# Designing a minibinder against mannose-1-phosphate guanylyltransferase

The target is mannose-1-phosphate guanylyltransferase from leotiomyceta.

Target sequence: MEYKLSTRRKLNEFNDVSIPESSTLSSLNARRMAVARLMLGRVGKNANIEQAFFVTWGCNTFIGDDVYINRDVSIYDDSLVEIGDRVLIGPGVCICTGTHAIDAKSRQECEGTSSAQPIIIEADCWIGARATILPGVRIGRGTTIAAGAVVTRDSDSGCLAGGVPAKVIRRLE

Starting binder sequence: EDAREQIKNYLLFLEEQIDELEENGGDVSELEEIYDELEEIKNDEELDDDELYDLQREAMREAHDIIQAIRSQ

Structure prediction before any mutation:
């Protein structure tokens, strides 16, 4: 658990809202992204992550080139989270690899996350505001997830999907 | 950016996971093999950053599958 505490310390630095006297918007952004590069398993070129941001471990999260992550995004990376190039993540999105047994008795036999499955968001996806991506989901290249959707299953490439649970609304290819 | 530093960070995470799983009676032998593989990758001076990230990612996918399997026993 020392590792998780180290991540929490980096998150405090990442999310620090103080503005030193000599700051510019560019210098504040650069400071924040320097912390992200130390905290996450990979941060590609020209990626930008807005504050506030949450990640459980950090080392399990890989972010590609030209990714934009809007504010208030949470990534529960108890398993691998891969975010492909040019992905746009809307504000308030939750990406959660971990879950617990539905059965209360089984939950009593475990502490913390009892299972985790990876999440893959392929290149060129747009994840709408406040969408939730559940464990084990792969979102295919170029797909748009409508705001507020709960994605419970893999999504084909080149689709618009939405709803709770998310369903394909229209193919874009 | 330092791909070797990120492998080092993951090894710290993995070591903690191995210790916890072993304390709970899990067979961690496969995870220990992955740990050793990642150390070898980290120390291979011939690999560039892209190769290091690709190999790390592949090893991590395998490691997380094994961790999940141990927790399900």
């Amino acid at each position: 658990m020392e590792y998780k505490l180290s991540t929490r310390r980096k998150l405090n630095e990442f999310n620090d809202v103080s503005i030193p006297e000599s700051s510019t918007l560019s210098s504040l952004n650069a400071r924040r992204m320097a912390v992200a590069r130390l905290m996450l398993g990979r941060v590609g070129k020209n990626a930008n992550i807005e504050q506030a941001f949450f990640v459980t471990w950090g080392c399990n999260t890989f972010i590609g080139d030209d990714v934009y992550i809007n504010r208030d995004v949470s990534i529960y990376d108890d398993s691998l989270v891969e975010i492909g190039d040019r992905v746009l993540i809307g504000p308030g999105v939750c990406i959660c690899t971990g879950t617990h047994a539905i059965d209360a008795k089984s939950r009593q036999e475990c502490e913390g996350t009892s299972s985790a499955q990876p999440i893959i968001i392929e290149a060129d996806c747009w994840i709408g505001a406040r969408a939730t991506i559940l464990p084990g989901v792969r979102i295919g290249r170029g797909t748009t997830i409508a705001a507020g959707a709960v994605v419970t299953r893999d999504s084909d490439s080149g689709c618009l999907a939405g709803g709770v649970p998310a369903k394909v609304i229209r193919r874009l290819e | 950016e330092d791909a070797r530093e990120q492998i080092k960070n993951y090894l710290l995470f993995l070591e903690e996971q191995i210790d916890e799983l072993e304390e709970n009676g899990g067979d961690v032998s496969e995870l220990e093999e992955i740990y050793d593989e990642l150390e070898e990758i980290k120390n291979d001076e011939e690999l560039d950053d892209d190769e290091l990230y690709d190999l790390q990612r592949e090893a991590m996918r395998e490691a997380h599958d094994i961790i999940q399997a141990i927790r399900s026993q």

All structures and outcomes here are computed predictions, with no experimental confirmation.

## Around the target's Tyr3 and Phe62

If p.Phe13Trp/p.Gln56Met went into the starting binder, would the modelled complex be more or less stable?

Result: More stable, by prediction. In binder helix 1, Trp13 lies against the same target residues as phenylalanine did: Tyr3, Trp57, Cys59 and Asn60. In helix 3, Met56 takes over glutamine's contact with the target's Phe62. A larger ring and a less polar chain plausibly suit these aromatic surfaces, although neither swap can be credited alone. This mutant becomes the template, the best design so far, on which subsequent mutants are built and against which they are judged.

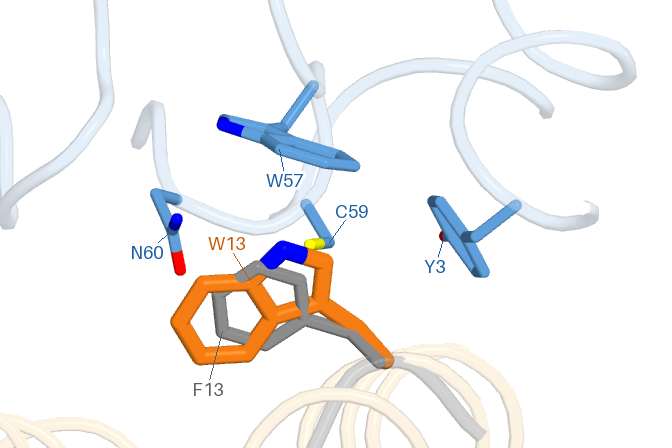
The p.Phe13Trp swap beside target Tyr3, Trp57, Cys59 and Asn60, with the old side chain gray, the new one orange and target residues blue. In every panel, a dashed line is a polar contact in that particular model; the description keeps to bonds found in a majority of the models.

Is the p.Glu16Tyr/p.Glu20Phe mutant predicted to bind less well than the template?

Result: Yes, far less well. Glu16 in binder helix 1 hydrogen-bonds to the backbone of the target's Glu2 and Tyr3 and rests against both residues. Tyrosine gives this up and only grazes the target's Met1 and Trp57. Binder position 20, previously just within reach of Met1, finds no lasting partner as phenylalanine. The rings appear to offer little in exchange for the lost bonds, and the template stays.

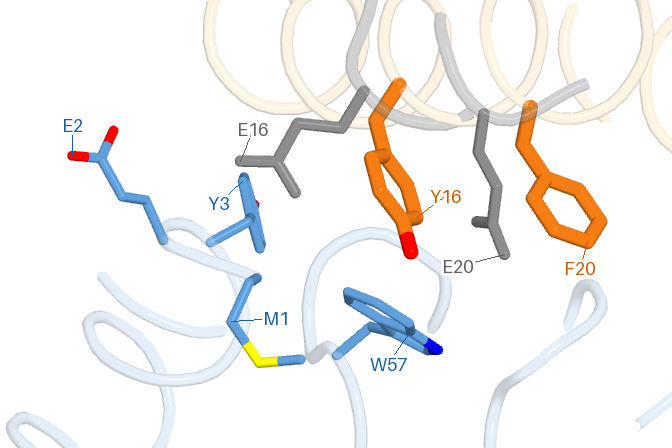
The p.Glu16Tyr/p.Glu20Phe swaps with target Met1, Glu2, Tyr3 and Trp57.

## The interface rim and the target's Arg42

Does p.Arg71Glu undermine the template's predicted hold on the target?

Result: No, it keeps pace. Near the end of binder helix 3, arginine only brushes the target's Thr113 and Ser114, and glutamate is similarly peripheral beside Ser114, Ser115 and Ala116. Binder Gln68 loses its contact with Ser115 and its hydrogen bond to the Ala116 backbone at no evident cost, suggesting that this rim contributes little. The swap is not kept.

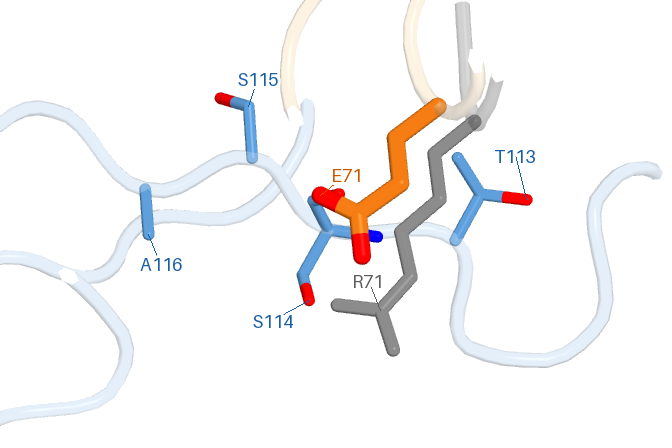
The p.Arg71Glu swap with target Thr113, Ser114, Ser115 and Ala116.

How would one characterise the predicted outcome of p.Gln6Leu/p.Tyr53Asp?

Result: Impaired binding, as modelled. Gln6 in binder helix 1 hydrogen-bonds to the backbone of the target's Leu40 and lies against Gly41. Leucine has no polar side-chain group and hardly reaches this loop. In helix 3, Asp53 replaces tyrosine's packing on the target's Arg42 with a salt bridge, while binder Asp50 loses its own bridge to that arginine. The new charge pair may therefore merely replace an old one. Either swap could be responsible, and both are dropped.

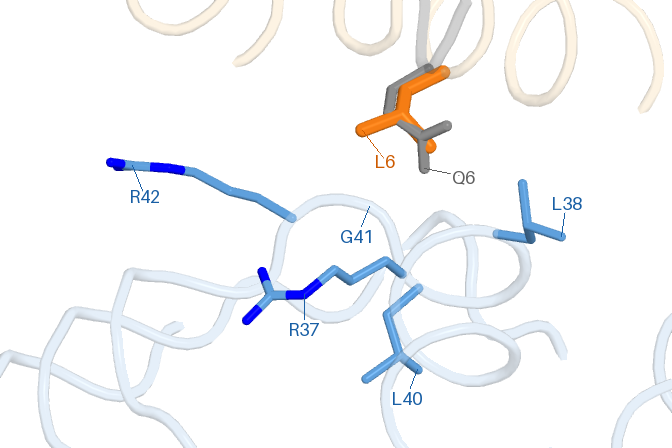
The p.Gln6Leu swap with target Arg37, Leu38, Leu40, Gly41 and Arg42.

## The strands and loop at the target's Phe62, Leu80 and Glu82

Which better describes the modelled p.Arg57Leu/p.Met60Val mutant: a stronger binder than the template, or a weaker one?

Result: A stronger binder, by prediction. Arg57 in binder helix 3 forms a salt bridge with the target's Glu82, but also sits near the positive charge of target Arg42. Leucine gives up both attraction and repulsion and settles against the target's Phe62, Leu80 and Glu82. Val60 keeps methionine's contact with Phe62 and adds Leu80.

Binder Arg61 and His64 now also reach Leu80, and binder Asn9 gains a hydrogen bond to the target's Leu38 backbone. Better hydrophobic coverage is a likely explanation, though the swaps' shares are unknown. Both enter the template.

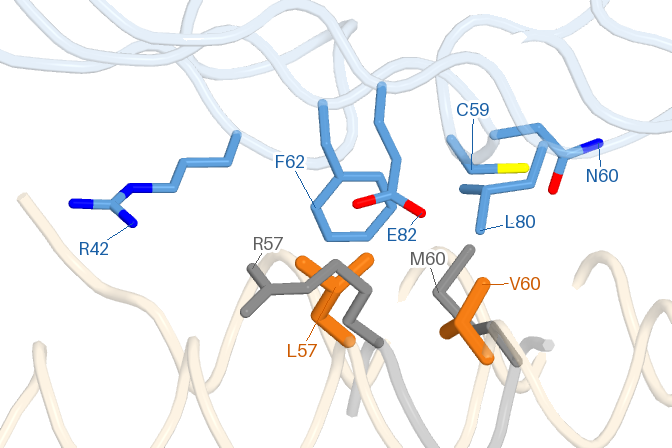
The p.Arg57Leu/p.Met60Val swaps with target Arg42, Cys59, Asn60, Phe62, Leu80 and Glu82.

Would the p.Glu16Ala/p.Arg61Tyr mutant be expected to bind less well than the template?

Result: Yes, much weaker binding is predicted. Ala16 in binder helix 1 cannot reproduce glutamate's bonds to the target's Glu2 and Tyr3 backbone and makes no steady contact. Tyr61 in helix 3 still touches the target's Leu80 but lacks arginine's salt bridge to Glu82. Binder Asn9 also loses its backbone bond. With polar links removed from both helices, the loss cannot be assigned to one swap. The template stands.

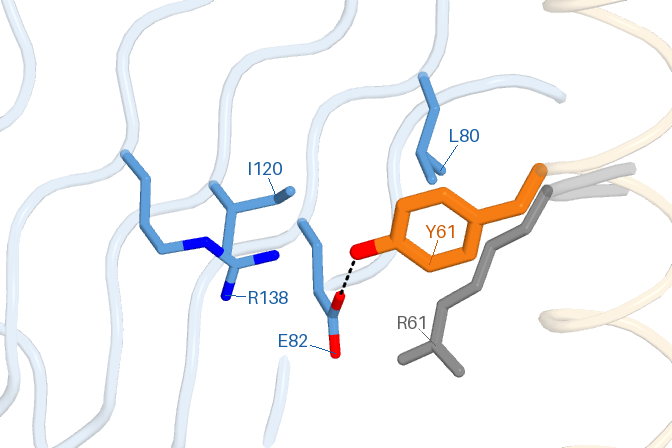
The p.Arg61Tyr swap with target Leu80, Glu82, Ile120 and Arg138.

If p.Asn9Asp/p.Arg61Ala went into the template, would the modelled complex be more or less stable?

Result: Much less stable, by prediction. Asn9 in binder helix 1 rests on the target's Tyr3 and hydrogen-bonds to the Leu38 backbone. Aspartate, similar in shape but without the amide donor, scarcely touches either. Ala61 in helix 3 loses the salt bridge to the target's Glu82 and most of the contact with Leu80. The binder shifts position, and its Val60 also leaves Leu80, suggesting that one or both original residues help hold it in register. Neither swap is kept.

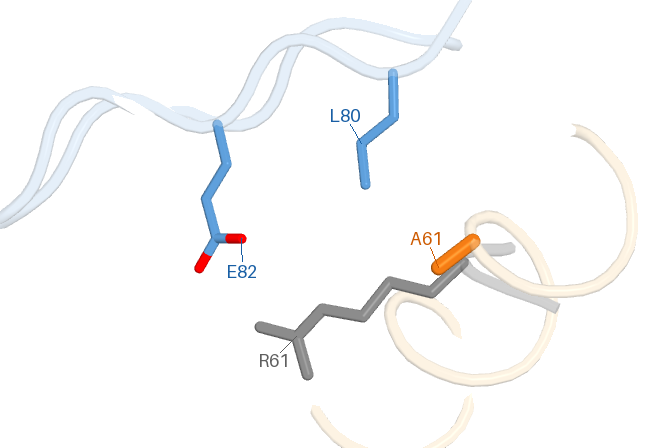
The p.Arg61Ala swap with target Leu80 and Glu82.

## The target's exposed backbone and neighbouring surfaces

Is the p.Gln6Thr mutant predicted to bind less well than the template?

Result: No, about as well. In this template, Gln6 of binder helix 1 hydrogen-bonds to the backbone of the target's Arg37 and Leu40 and lies against Gly41. Threonine bonds to the Gly41 backbone instead, and binder Glu5 gains contact with the target's Leu38. This stretch seems to accept more than one arrangement of polar partners. The template keeps Gln6.

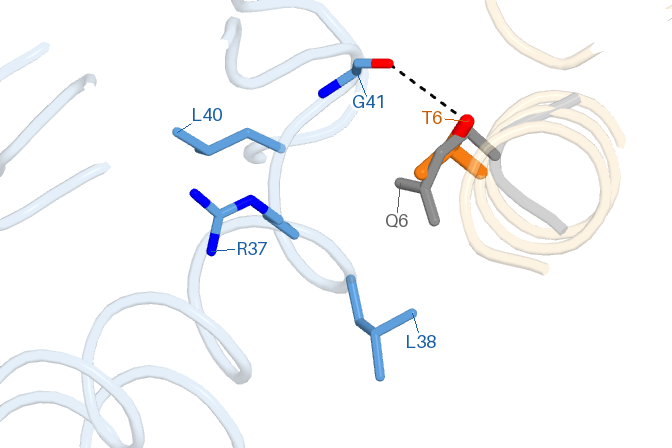
The p.Gln6Thr swap with target Arg37, Leu38, Leu40 and Gly41.

Does p.Glu16Ile undermine the template's predicted hold on the target?

Result: Yes, it undermines it. Ile16 in binder helix 1 cannot hydrogen-bond to the backbone of the target's Glu2 and Tyr3, and it only skims Tyr3. Binder Asn9 loses its bond to the target's Leu38 as well. This lone swap shows that position 16 matters in the model, probably because a carboxylate can accept bonds from exposed backbone NH groups. Glu16 stays.

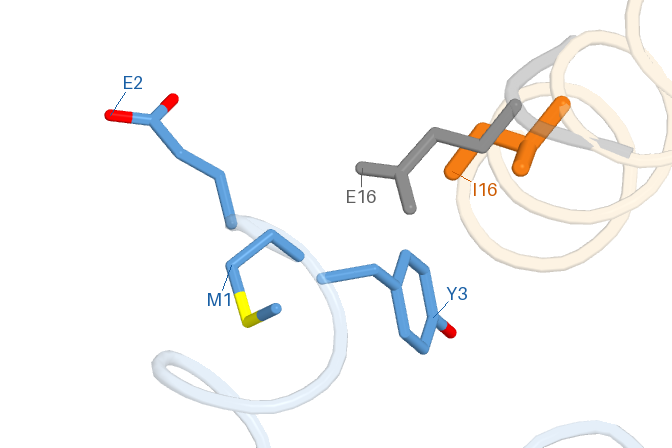
The p.Glu16Ile swap with target Met1, Glu2 and Tyr3.

How would one characterise the predicted outcome of p.Tyr53Phe/p.Leu57Ala?

Result: Severely impaired binding, as modelled. Both positions lie in binder helix 3. Phe53 rests on the target's Arg42 as tyrosine did, whereas Ala57 loses leucine's contacts with the target's Phe62, Leu80 and Glu82. The vacated hydrophobic space is the likelier cause, though this pair alone cannot establish that. The template is retained.

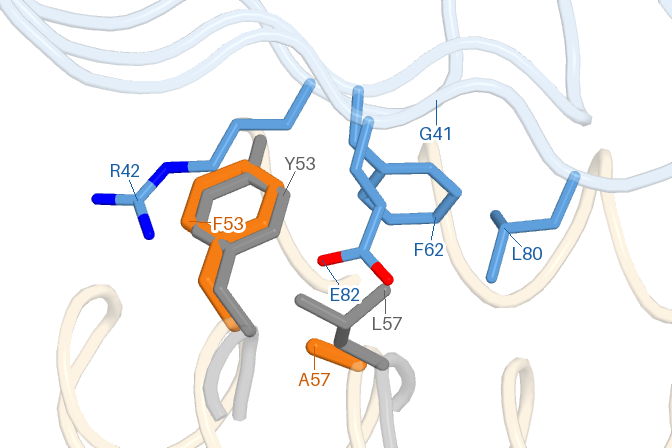
The p.Tyr53Phe/p.Leu57Ala swaps with target Gly41, Arg42, Phe62, Leu80 and Glu82.

Which better describes the modelled p.Gln6Asn mutant: a stronger binder than the template, or a weaker one?

Result: A stronger binder, by prediction. Asparagine keeps an amide at this helix 1 position on a shorter chain. It preserves the bond to the target's Arg37 backbone and the packing on Gly41, while exchanging the Leu40 backbone bond for one to Gly41. The shorter amide may fit the loop with less strain, although the contacts alone do not settle why it does better. Asn6 joins the template.

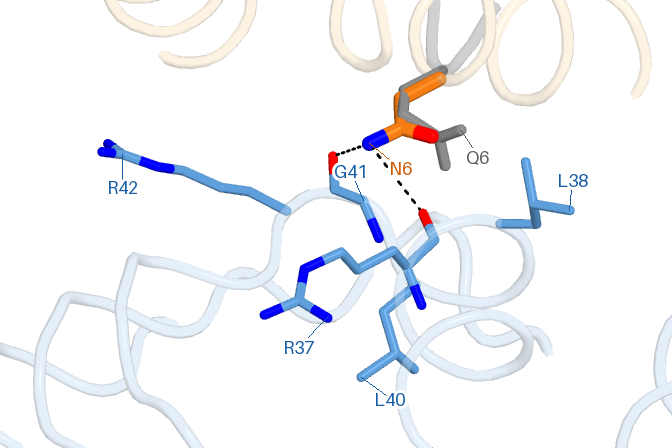
The p.Gln6Asn swap with target Arg37, Leu38, Leu40, Gly41 and Arg42.

## Along binder helices 1 and 3

Would the p.Tyr10Phe/p.Tyr53Phe mutant be expected to bind less well than the template?

Result: No, comparable binding is predicted. Each swap removes a hydroxyl and preserves a ring. Binder Phe10 in helix 1 still meets the target's Cys59, and Phe53 in helix 3 still meets Arg42. Elsewhere, binder Asp50 regains its salt bridge to Arg42 and Asn6 loses its packing on the target's Gly41. The apparent tolerance of Phe53 points further toward Ala57 as the cause of the earlier loss. The template keeps both tyrosines.

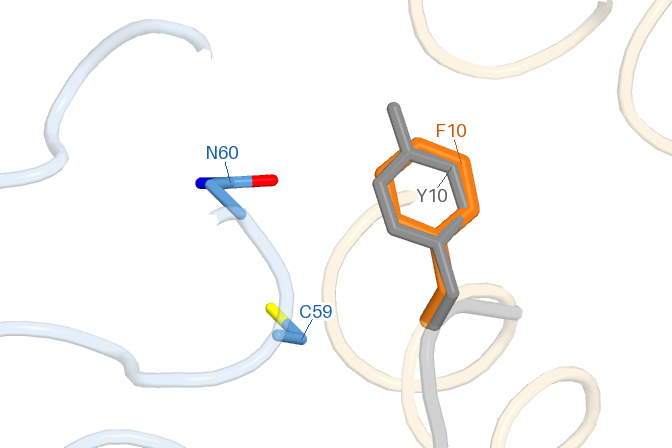
The p.Tyr10Phe swap with target Cys59 and Asn60.

If p.Asn9Val/p.Leu12Phe went into the template, would the modelled complex be more or less stable?

Result: Much less stable, by prediction. Both helix 1 positions still touch the target's Tyr3, but valine cannot make asparagine's bond to the Leu38 backbone. Binder Glu16 also loses its packing and backbone bond with Tyr3, and Asn6 its packing on the target's Gly41. Branched valine or bulky phenylalanine may disturb how the helix sits. Both are discarded.

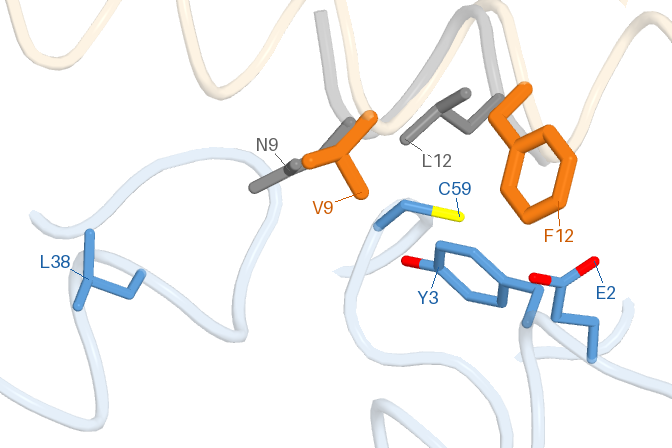
The p.Asn9Val/p.Leu12Phe swaps with target Glu2, Tyr3, Leu38 and Cys59.

Is the p.Glu16Lys/p.Gln68Arg mutant predicted to bind less well than the template?

Result: Yes, less well. Glu16 in binder helix 1 lies near the like charge of the target's Glu2, so lysine might seem a natural partner. Yet Lys16 makes no persistent contact and forfeits the backbone bonds. In helix 3, Arg68 rests against the target's Gln117, which glutamine only brushed, while binder His64 loses its packing on target Asn60. Given the isoleucine result, losing Glu16 is the likelier cause. The template is unchanged.

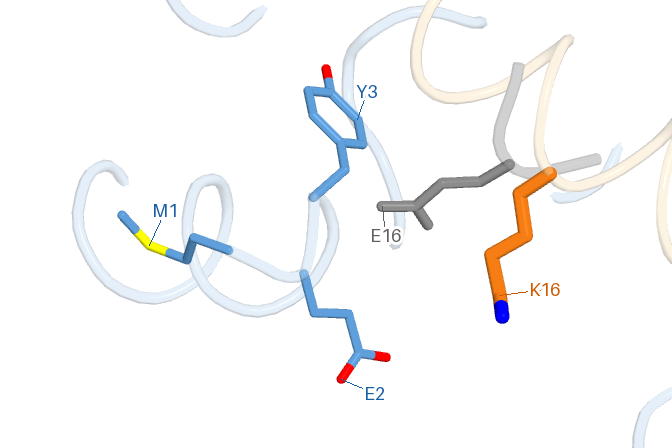
The p.Glu16Lys swap with target Met1, Glu2 and Tyr3.

Does p.Glu5Tyr/p.Leu57Tyr undermine the template's predicted hold on the target?

Result: Yes, severely. In binder helix 1, Tyr5 packs against the target's Lys10 and Leu38, where glutamate only grazed Leu38. In helix 3, Tyr57 keeps leucine's partners and adds a hydrogen bond to the target's Glu82. However, binder Arg61 loses its salt bridge to Glu82, Val60 leaves the target's Leu80, and His64 loses its packing on Asn60. The larger ring at 57 may crowd its neighbours, though Tyr5 could contribute. Neither is carried forward.

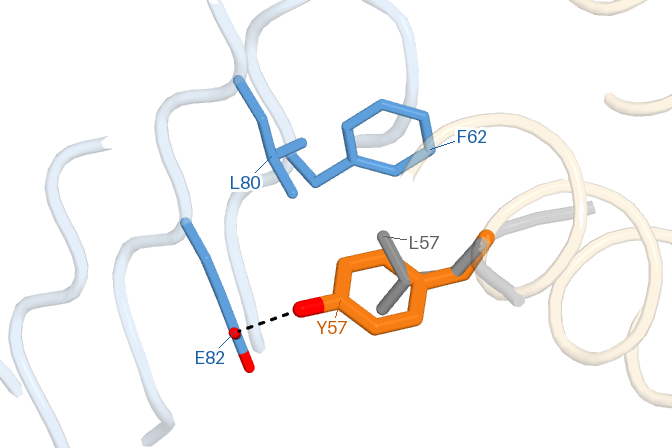
The p.Leu57Tyr swap with target Phe62, Leu80 and Glu82.

How would one characterise the predicted outcome of p.Tyr10Phe alone?

Result: Essentially unchanged binding, as modelled. Phenylalanine in binder helix 1 lies against the target's Cys59 just as tyrosine does, so the hydroxyl appears dispensable. With nothing gained, the template keeps Tyr10.

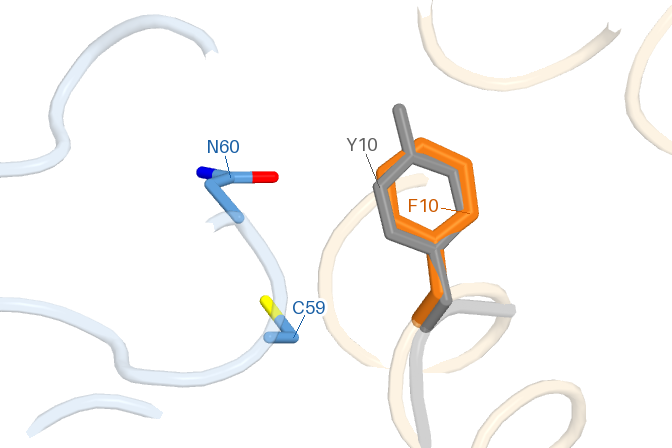
The p.Tyr10Phe swap with target Cys59 and Asn60.

Which better describes the modelled p.Leu12Lys/p.Arg61Tyr mutant: a stronger binder than the template, or a weaker one?

Result: A weaker one, by prediction. Lys12 in binder helix 1 keeps leucine's contact with the target's Tyr3 but brings a charge beside the ring. Tyr61 in helix 3 retains the target's Leu80, adds Ile120, and replaces the Glu82 salt bridge with a hydrogen bond. Binder Gln68 regains its rim contacts, while Val60 and His64 lose their packing on the target's Leu80 and Asn60, respectively. The peripheral gains apparently fail to compensate, and both swaps are dropped.

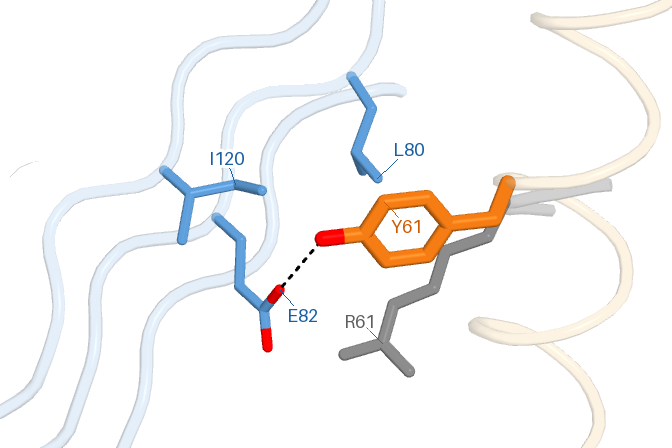
The p.Arg61Tyr swap with target Leu80, Glu82 and Ile120.

## The whole interface

The best design carries p.Gln6Asn/p.Phe13Trp/p.Gln56Met/p.Arg57Leu/p.Met60Val. It is predicted to bind far better than the starting binder, with a confidently modelled interface.

Final binder sequence: EDARENIKNYLLWLEEQIDELEENGGDVSELEEIYDELEEIKNDEELDDDELYDLMLEAVREAHDIIQAIRSQ

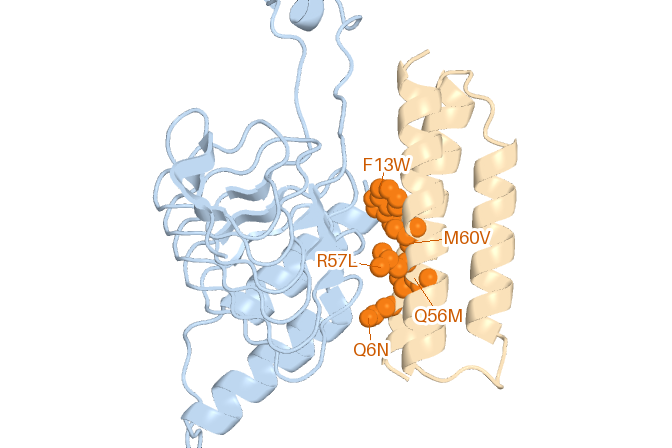
The whole final complex, with the target pale blue, the binder pale orange and side chains that differ from the start as orange spheres.

On binder helix 1, the predictions favor polar side chains that meet the target's backbone: Asn6 at Arg37 and Gly41, Asn9 at Leu38, and Glu16 at Glu2 and Tyr3. Single swaps support positions 6 and 16, while the evidence for 9 comes from pairs. Between them, binder Trp13 covers the target's Tyr3, Trp57, Cys59 and Asn60, Leu12 adjoins Tyr3, and either tyrosine or phenylalanine serves at position 10.

On helix 3, the predictions favor nonaromatic hydrophobic residues, Met56, Leu57 and Val60, over the target's Phe62 and Leu80. These are flanked by a ring at binder position 53 against target Arg42, Arg61 paired with target Glu82, and the unvaried His64 bonded to target Asn60. Every mutant lacking Arg61 fares worse, although each carries another swap too.

The predictions argue against replacing Glu16 and, less directly, against losing Asn9 or Arg61, putting a nonpolar chain at 6, or making position 57 much smaller or larger than leucine. New contacts at the rim appear to be a poor exchange for these backbone bonds and the snug hydrophobic patch.